# A nanobody against a Listeria DUF2577 protein

The surface this nanobody covers on the Listeria DUF2577 domain-containing protein is a patch of largely hydrophobic strands, bordered by loops that carry several acidic side chains. Every structure and outcome here is a prediction model's plausible guess, not a measurement.

Target: MRYDDINPAFDALQENITTASPYIVGVFAPESTVYISLNGEHRHAVNTDIGGLFEYDLVHLDVGDVVLFYVKNGTEYAVFFEERIRE

Starting nanobody: QVQLQESGGGLVQAGGSLRLSCAAAGRTSSIVSMGWFRQAPGKEREFVGTMYLRGGRTYYADSVKGRFIISRDNAKNTVYLQMNSLKPEDTAVYYCAAKALNRAARRLVEYWGQGTQVTVSS

Predicted complex (target, then binder):
């Protein structure tokens, strides 16, 4: 289930992330590394599977938090998606 | 709490085509991907392809790219594997697999069908 105002073609997520369900399920490039931060802090690395699926437990969220998703290019991190927690 | 049922397996001559179906039942709203694996006698189970239900993105093993196509019925939680230009090395038991979010366990859980035999004769 995803919010109606998000274009599926550019959506990295398969499910909404909420304070009641602070669990990430997303898709990116296969067998790659995605970096995830909460409000721009403490990037955590996760690996995608053979089809690009990744998952991560954020444990705790507040409404208004911003979850950022990065790819690493050399020594730099580039945001490719972000999600503001609405509920 | 997801059940998967494959159908459509059988015997086909090399160069032929066959379409497999996988119907999902139970808590289907939690499914994020549905895909196919296969296992030939004496070999490890191998990935064939998958579809992510949001957005419909597909991904295939190199050995089947261009020959196999995954599609879905928009009104049902059913995915299909269209297998074209079949070769004897495609002979295997084909399994449907789904990944679904278990919110209580806070992780994705894999569910598997019983398998359907595909035999490609030369």

Numbering is sequential along each chain, not by an antibody scheme. Each round makes replacements in the running best and is compared with it.

## CDR2 and its neighbors

Round 1. What do R54H, Y59I and L101I do together? Binder Arg54 pairs with target Asp11 and touches Arg2, Pro8 and Gln14. Binder Tyr59 rests on target Pro30 and Gly51, and binder Leu101 on target Tyr23 and Val25.

Prediction: The modelled interaction gets much stronger, and all three are carried forward. His54 hydrogen-bonds to Asp11, Ile59 keeps the tyrosine's partners, and Ile101 also reaches target Glu15. No single replacement can be credited.

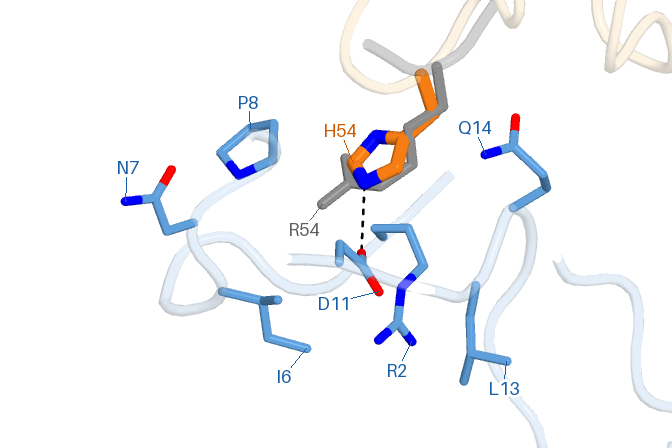
R54H beside target Arg2, Asp11 and Gln14, with the old side chain gray, the new one orange and target residues blue. In every panel, a dashed line is a polar contact in that particular model; the text goes by what most predictions agree on, which may be fewer bonds.

Round 2. What about R57H? Binder Arg57 touches target Val27 and hydrogen-bonds to the Phe28 backbone.

Prediction: The calculation favors it, and it stays. His57 only grazes Val27, so the contacts do not explain the gain.

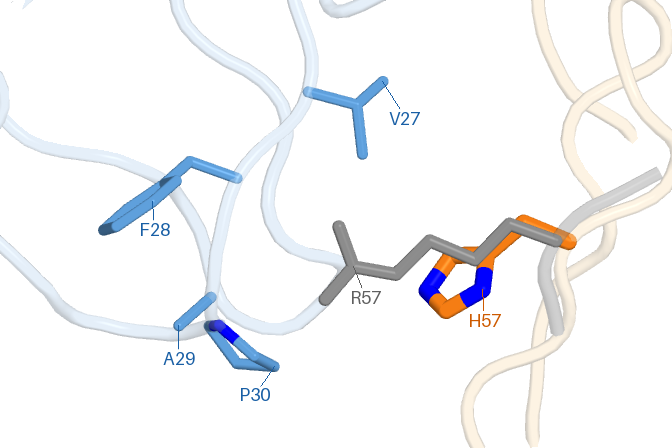
R57H near target Val27 and Phe28.

## The strands and the Asp11 loop

Round 3. How does L108N fare? Binder Leu108, in CDR3, lies against target Val25, Leu53 and Glu55, with backbone hydrogen bonds to Tyr23 and Glu55.

Prediction: It is computed to be very unfavorable, and is dropped. The model cannot place the nanobody reliably, probably because a polar amide suits this greasy patch poorly.

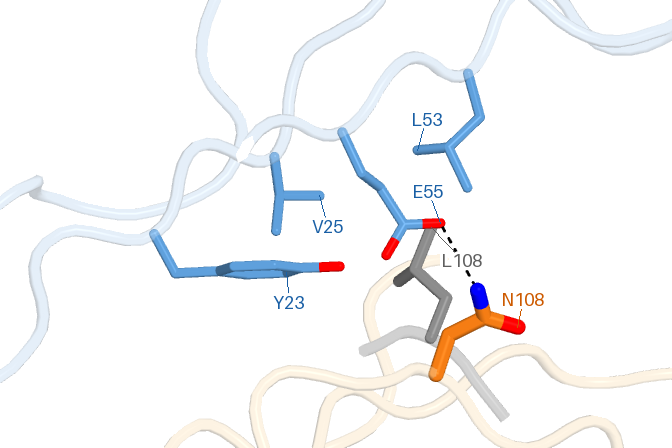
L108N with target Val25, Leu53 and Glu55.

Round 4. What follows from H54K? Binder His54 touches target Arg2 and Pro8 and hydrogen-bonds to Asp11.

Prediction: This design is expected to be a much weaker binder and is set aside. Lys54 forms a salt bridge with Asp11 and bonds to the target's Leu13 backbone, so pairing charges is apparently not enough.

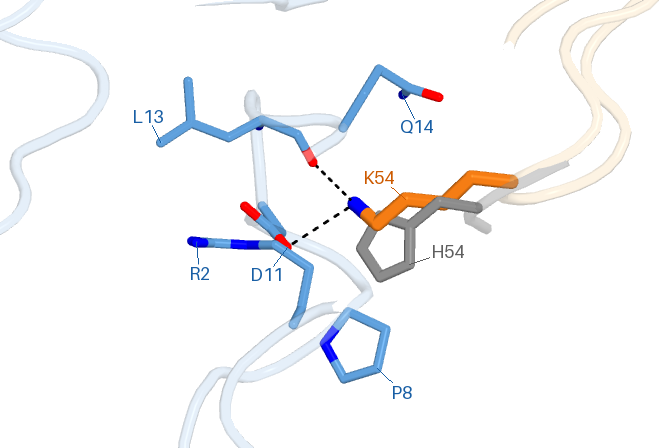
H54K among target Arg2, Asp11 and Leu13.

Round 5. What does R106I do? Binder Arg106, in CDR3, lies along target Pro22 and Tyr23 and forms a salt bridge with Asp57.

Prediction: It is far inferior by the score and is discarded. No trustworthy arrangement of the complex emerges, plausibly because a short, branched hydrocarbon cannot pair with Asp57.

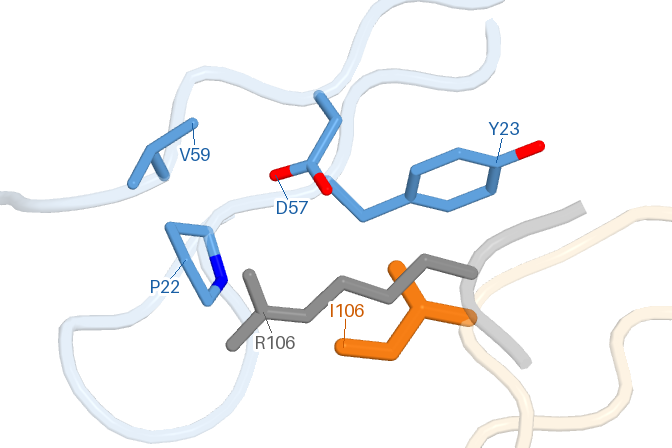
R106I by target Pro22, Tyr23 and Asp57.

Round 6. And H54I, at the binder histidine that meets target Arg2, Pro8 and Asp11?

Prediction: The modelled interaction gets much weaker, so histidine remains. Ile54 touches only target Gln14, and losing the hydrogen bond to Asp11 likely contributes.

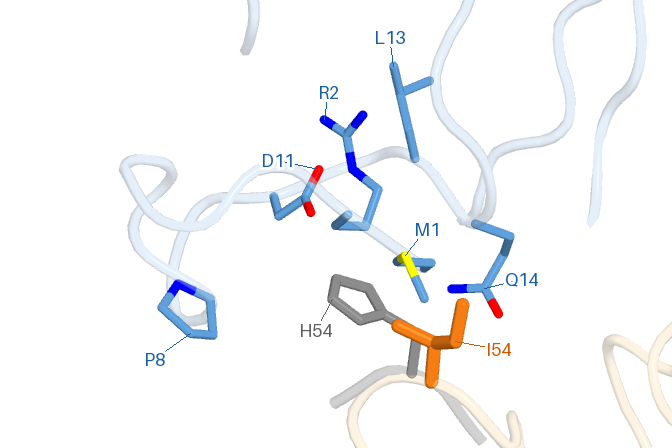
H54I with target Pro8, Asp11 and Gln14.

Round 7. How does R106L compare, replacing the binder's contact with target Pro22, Tyr23 and Asp57?

Prediction: The calculation disfavors it, and arginine stays. Leu106 retains only Tyr23, again suggesting that the charge pair matters.

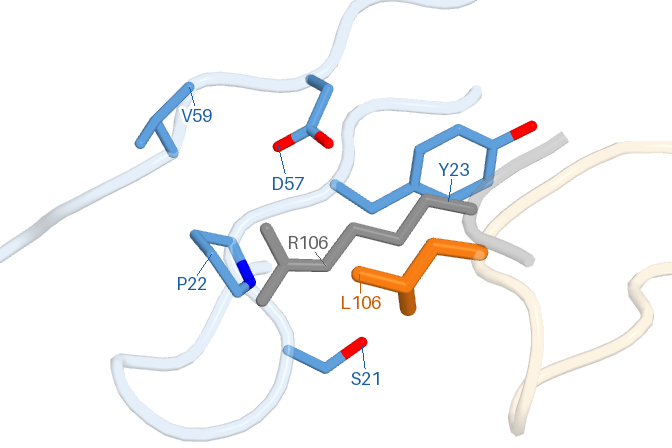
R106L near target Pro22, Tyr23 and Asp57.

## Around Leu53 and Tyr23

Round 8. What happens with Y52I? Binder Tyr52, in CDR2, contacts target Gln14, Val27, Gly51 and Leu53, hydrogen-bonding to the backbone of the last two.

Prediction: The result is expected to be a stronger binder and becomes the running best. Ile52 touches just Val27 and Leu53. A compact aliphatic group may fit this hydrophobic pair well enough to outweigh the lost hydrogen bonds.

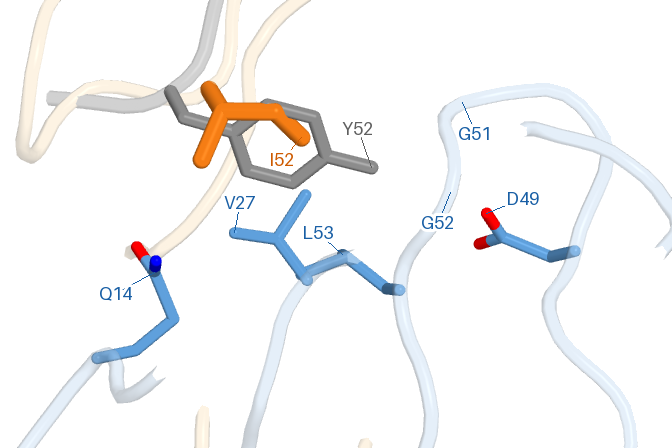
Y52I beside target Val27, Gly51 and Leu53.

Round 9. What comes of R106Y, where the binder's arginine spans target Pro22, Tyr23 and Asp57?

Prediction: It is computed to be unfavorable and is not kept. Tyr106 touches all three and bonds to the target's Ala20 backbone, but these contacts seemingly cannot replace the salt bridge.

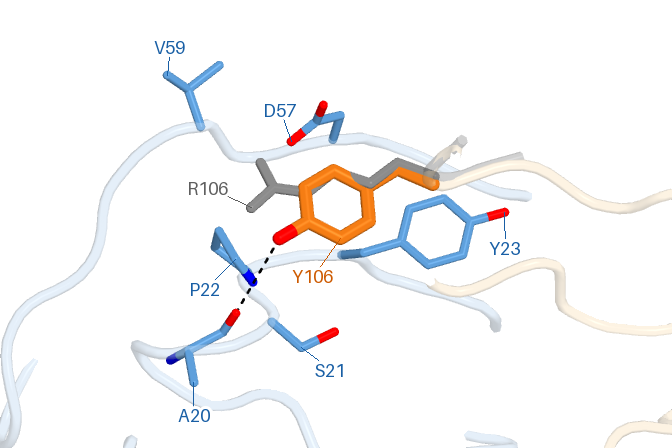
R106Y with target Ala20, Tyr23 and Asp57.

Round 10. What about R107Y? Binder Arg107 hydrogen-bonds through its backbone to target Tyr23.

Prediction: The modelled interaction gets weaker, so Arg107 remains. Tyr107 lacks that bond and only brushes Tyr23 and Glu55, while binder Leu108 loses target Leu53. The ring may disturb how CDR3 sits.

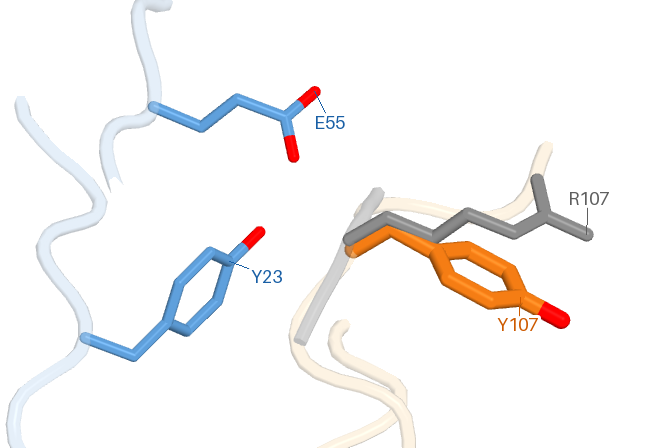
R107Y near target Tyr23 and Glu55.

Round 11. How do S33A, I52N and L108I fare together? Binder Ser33 skims target Leu53, binder Ile52 meets target Val27 and Leu53, and binder Leu108 covers target Val25, Leu53 and Glu55.

Prediction: The calculation strongly disfavors the set, and none is kept. Ala33 changes little, and Asn52 bonds to the target's Gly51 backbone. Both Asn52 and Ile108 lose Leu53, a possible cause, though their effects cannot be separated.

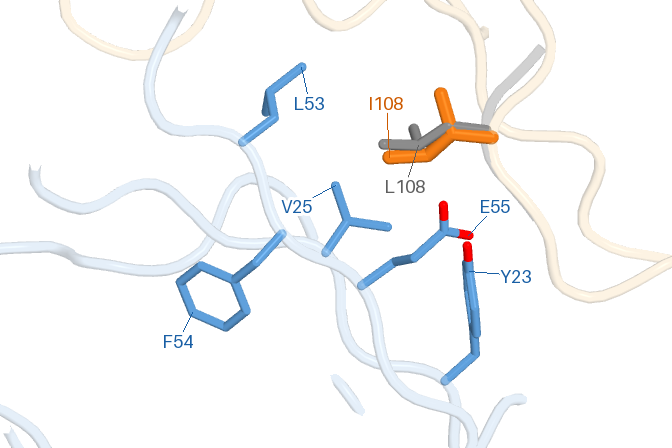
L108I with target Val25, Leu53 and Glu55.

## The bordering loops

Round 12. What do V32A, H54R and K99F do? Binder Val32 touches target Gln14 and Leu53, binder His54 bonds to target Asp11, and binder Lys99 pairs with target Asp49 while touching Leu53.

Prediction: The combination is inferior by the score and is dropped. The nanobody shifts on the target. Ala32 keeps its partners and Arg54 pairs with Asp11, while Phe99 trades the Asp49 salt bridge for contact with target Ile50 and Gly51. That trade may be costly, but it is not tested alone.

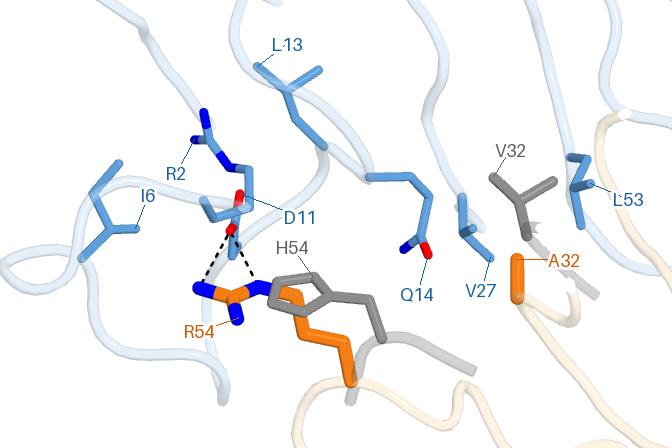
H54R and V32A with target Asp11, Gln14 and Leu53.

Round 13. What does H54R do alone, replacing the binder histidine against target Arg2, Pro8 and Asp11?

Prediction: It is computed to be favorable and is carried forward. Arg54 pairs with Asp11, touches target Gln14 and bonds to the Leu13 backbone, despite the like charge of Arg2 nearby. Lysine made similar contacts, so arginine's flat, hydrogen-bonding tip may be the difference. Round 12's loss thus probably involves its other replacements, and round 1's gain may owe little to histidine.

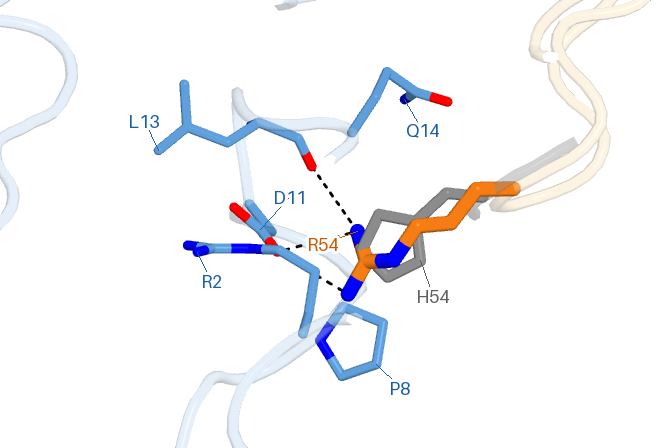
H54R among target Arg2, Asp11, Leu13 and Gln14.

Round 14. What about I59L, where binder Ile59 rests on target Pro30?

Prediction: The modelled interaction is essentially unchanged, and Ile59 stays. Leucine also meets Pro30, so branching seems unimportant here.

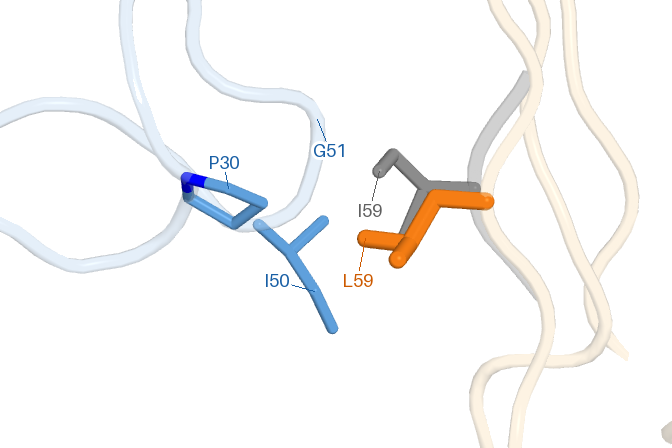
I59L beside target Pro30.

Round 15. What follows from S33G, K99R and L108F? Binder Ser33 grazes target Leu53, binder Lys99 pairs with target Asp49, and binder Leu108 covers target Val25, Leu53 and Glu55.

Prediction: This design is expected to be a far weaker binder and is set aside. Gly33 still grazes Leu53, and Arg99 keeps the salt bridge. Phe108 reaches target Phe54 but loses the backbone bond to Tyr23. Larger side chains may crowd the interface, though none can be singled out.

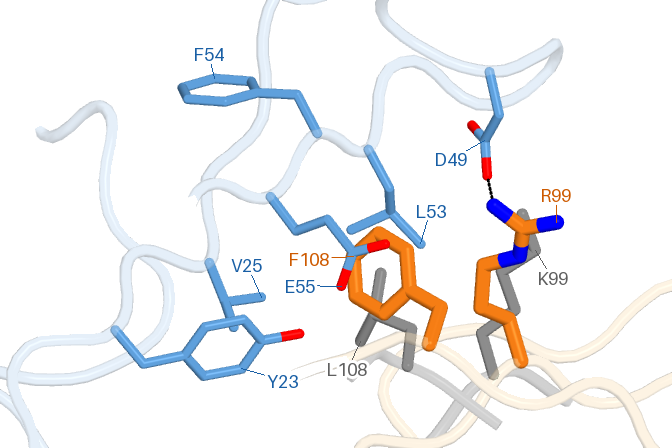
L108F and K99R with target Val25, Asp49, Leu53 and Glu55.

Round 16. How does R54Y fare? Binder Arg54 pairs with target Asp11, touches Arg2 and Gln14, and bonds to the Leu13 backbone.

Prediction: The two are about level by the score, and arginine stays. Tyr54 hydrogen-bonds to Asp11 and touches target Arg2, Pro8 and Gln14. A flat hydrogen-bond donor appears to matter more than charge.

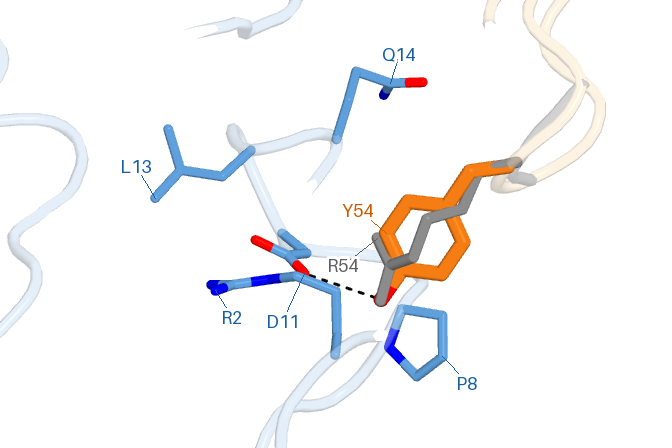
R54Y with target Arg2, Pro8, Asp11 and Gln14.

## The Val25 and Val27 strand

Round 17. What does I101Y do? Binder Ile101, in CDR3, sits against target Glu15, Tyr23 and Val25.

Prediction: It is computed to be highly unfavorable and is discarded. Tyr101 keeps those partners and bonds to target Ser21, while the backbone bond to Tyr23 moves from binder Arg107 to Arg106. The bulkier ring may displace the loop.

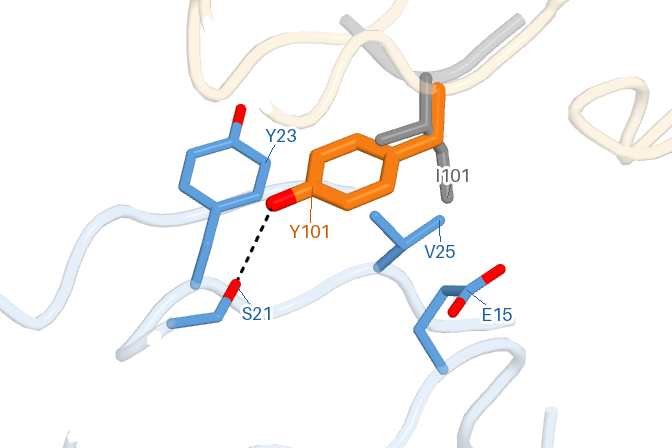
I101Y among target Glu15, Ser21, Tyr23 and Val25.

Round 18. And I52Y, where binder Ile52 meets target Val27 and Leu53?

Prediction: The modelled interaction gets much weaker, so isoleucine remains. Tyrosine regains its hydrogen bonds to the backbone of target Gly51 and Leu53. As in round 8, fit seems to outweigh extra bonds.

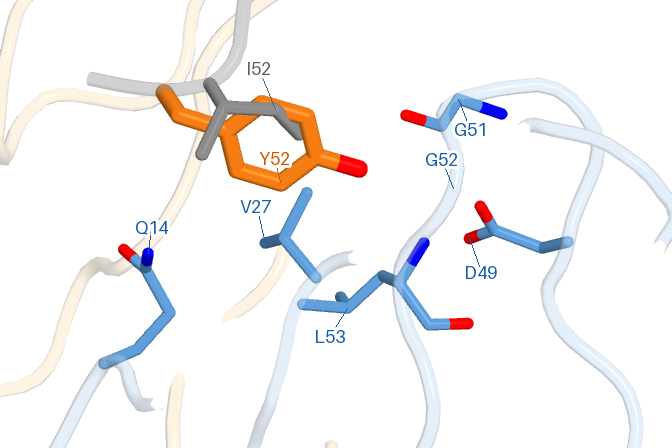
I52Y beside target Val27, Gly51 and Leu53.

## What this target wants

The best design overall comes from round 13 and carries Y52I, R57H, Y59I and L101I, with position 54 back at arginine. It is expected to be a much stronger binder than the start, and its interface is modelled with confidence.

Final nanobody: QVQLQESGGGLVQAGGSLRLSCAAAGRTSSIVSMGWFRQAPGKEREFVGTMILRGGHTIYADSVKGRFIISRDNAKNTVYLQMNSLKPEDTAVYYCAAKAINRAARRLVEYWGQGTQVTVSS

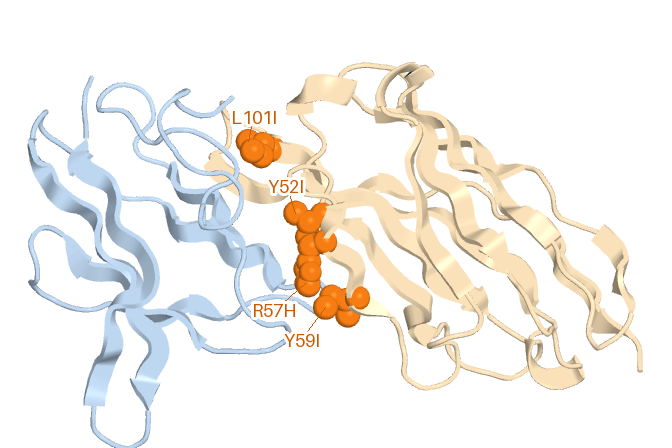
The final complex, with the target pale blue, the binder pale orange and side chains that differ from the start as orange spheres.

The predictions favor medium-sized aliphatic side chains over the target's hydrophobic strands: binder Ile52 on Val27 and Leu53, Ile101 on Tyr23 and Val25, and Leu108 on Val25 and Leu53. Either isoleucine or leucine at binder position 59 suits target Pro30, and histidine is preferred to arginine at 57.

Around that core, they favor binder Arg106 for target Asp57, arginine or tyrosine at 54 for target Asp11, and Arg107 for the backbone link to target Tyr23. The binder's Lys99 and Arg103 also pair with target Asp49 and Glu15, though neither is tested alone.

The calculations advise against tyrosine at binder positions 52, 101 and 107, asparagine at 108, lysine or isoleucine at 54, and uncharged replacements at 106. Extra hydrogen bonds alone are a poor guide to what they favor.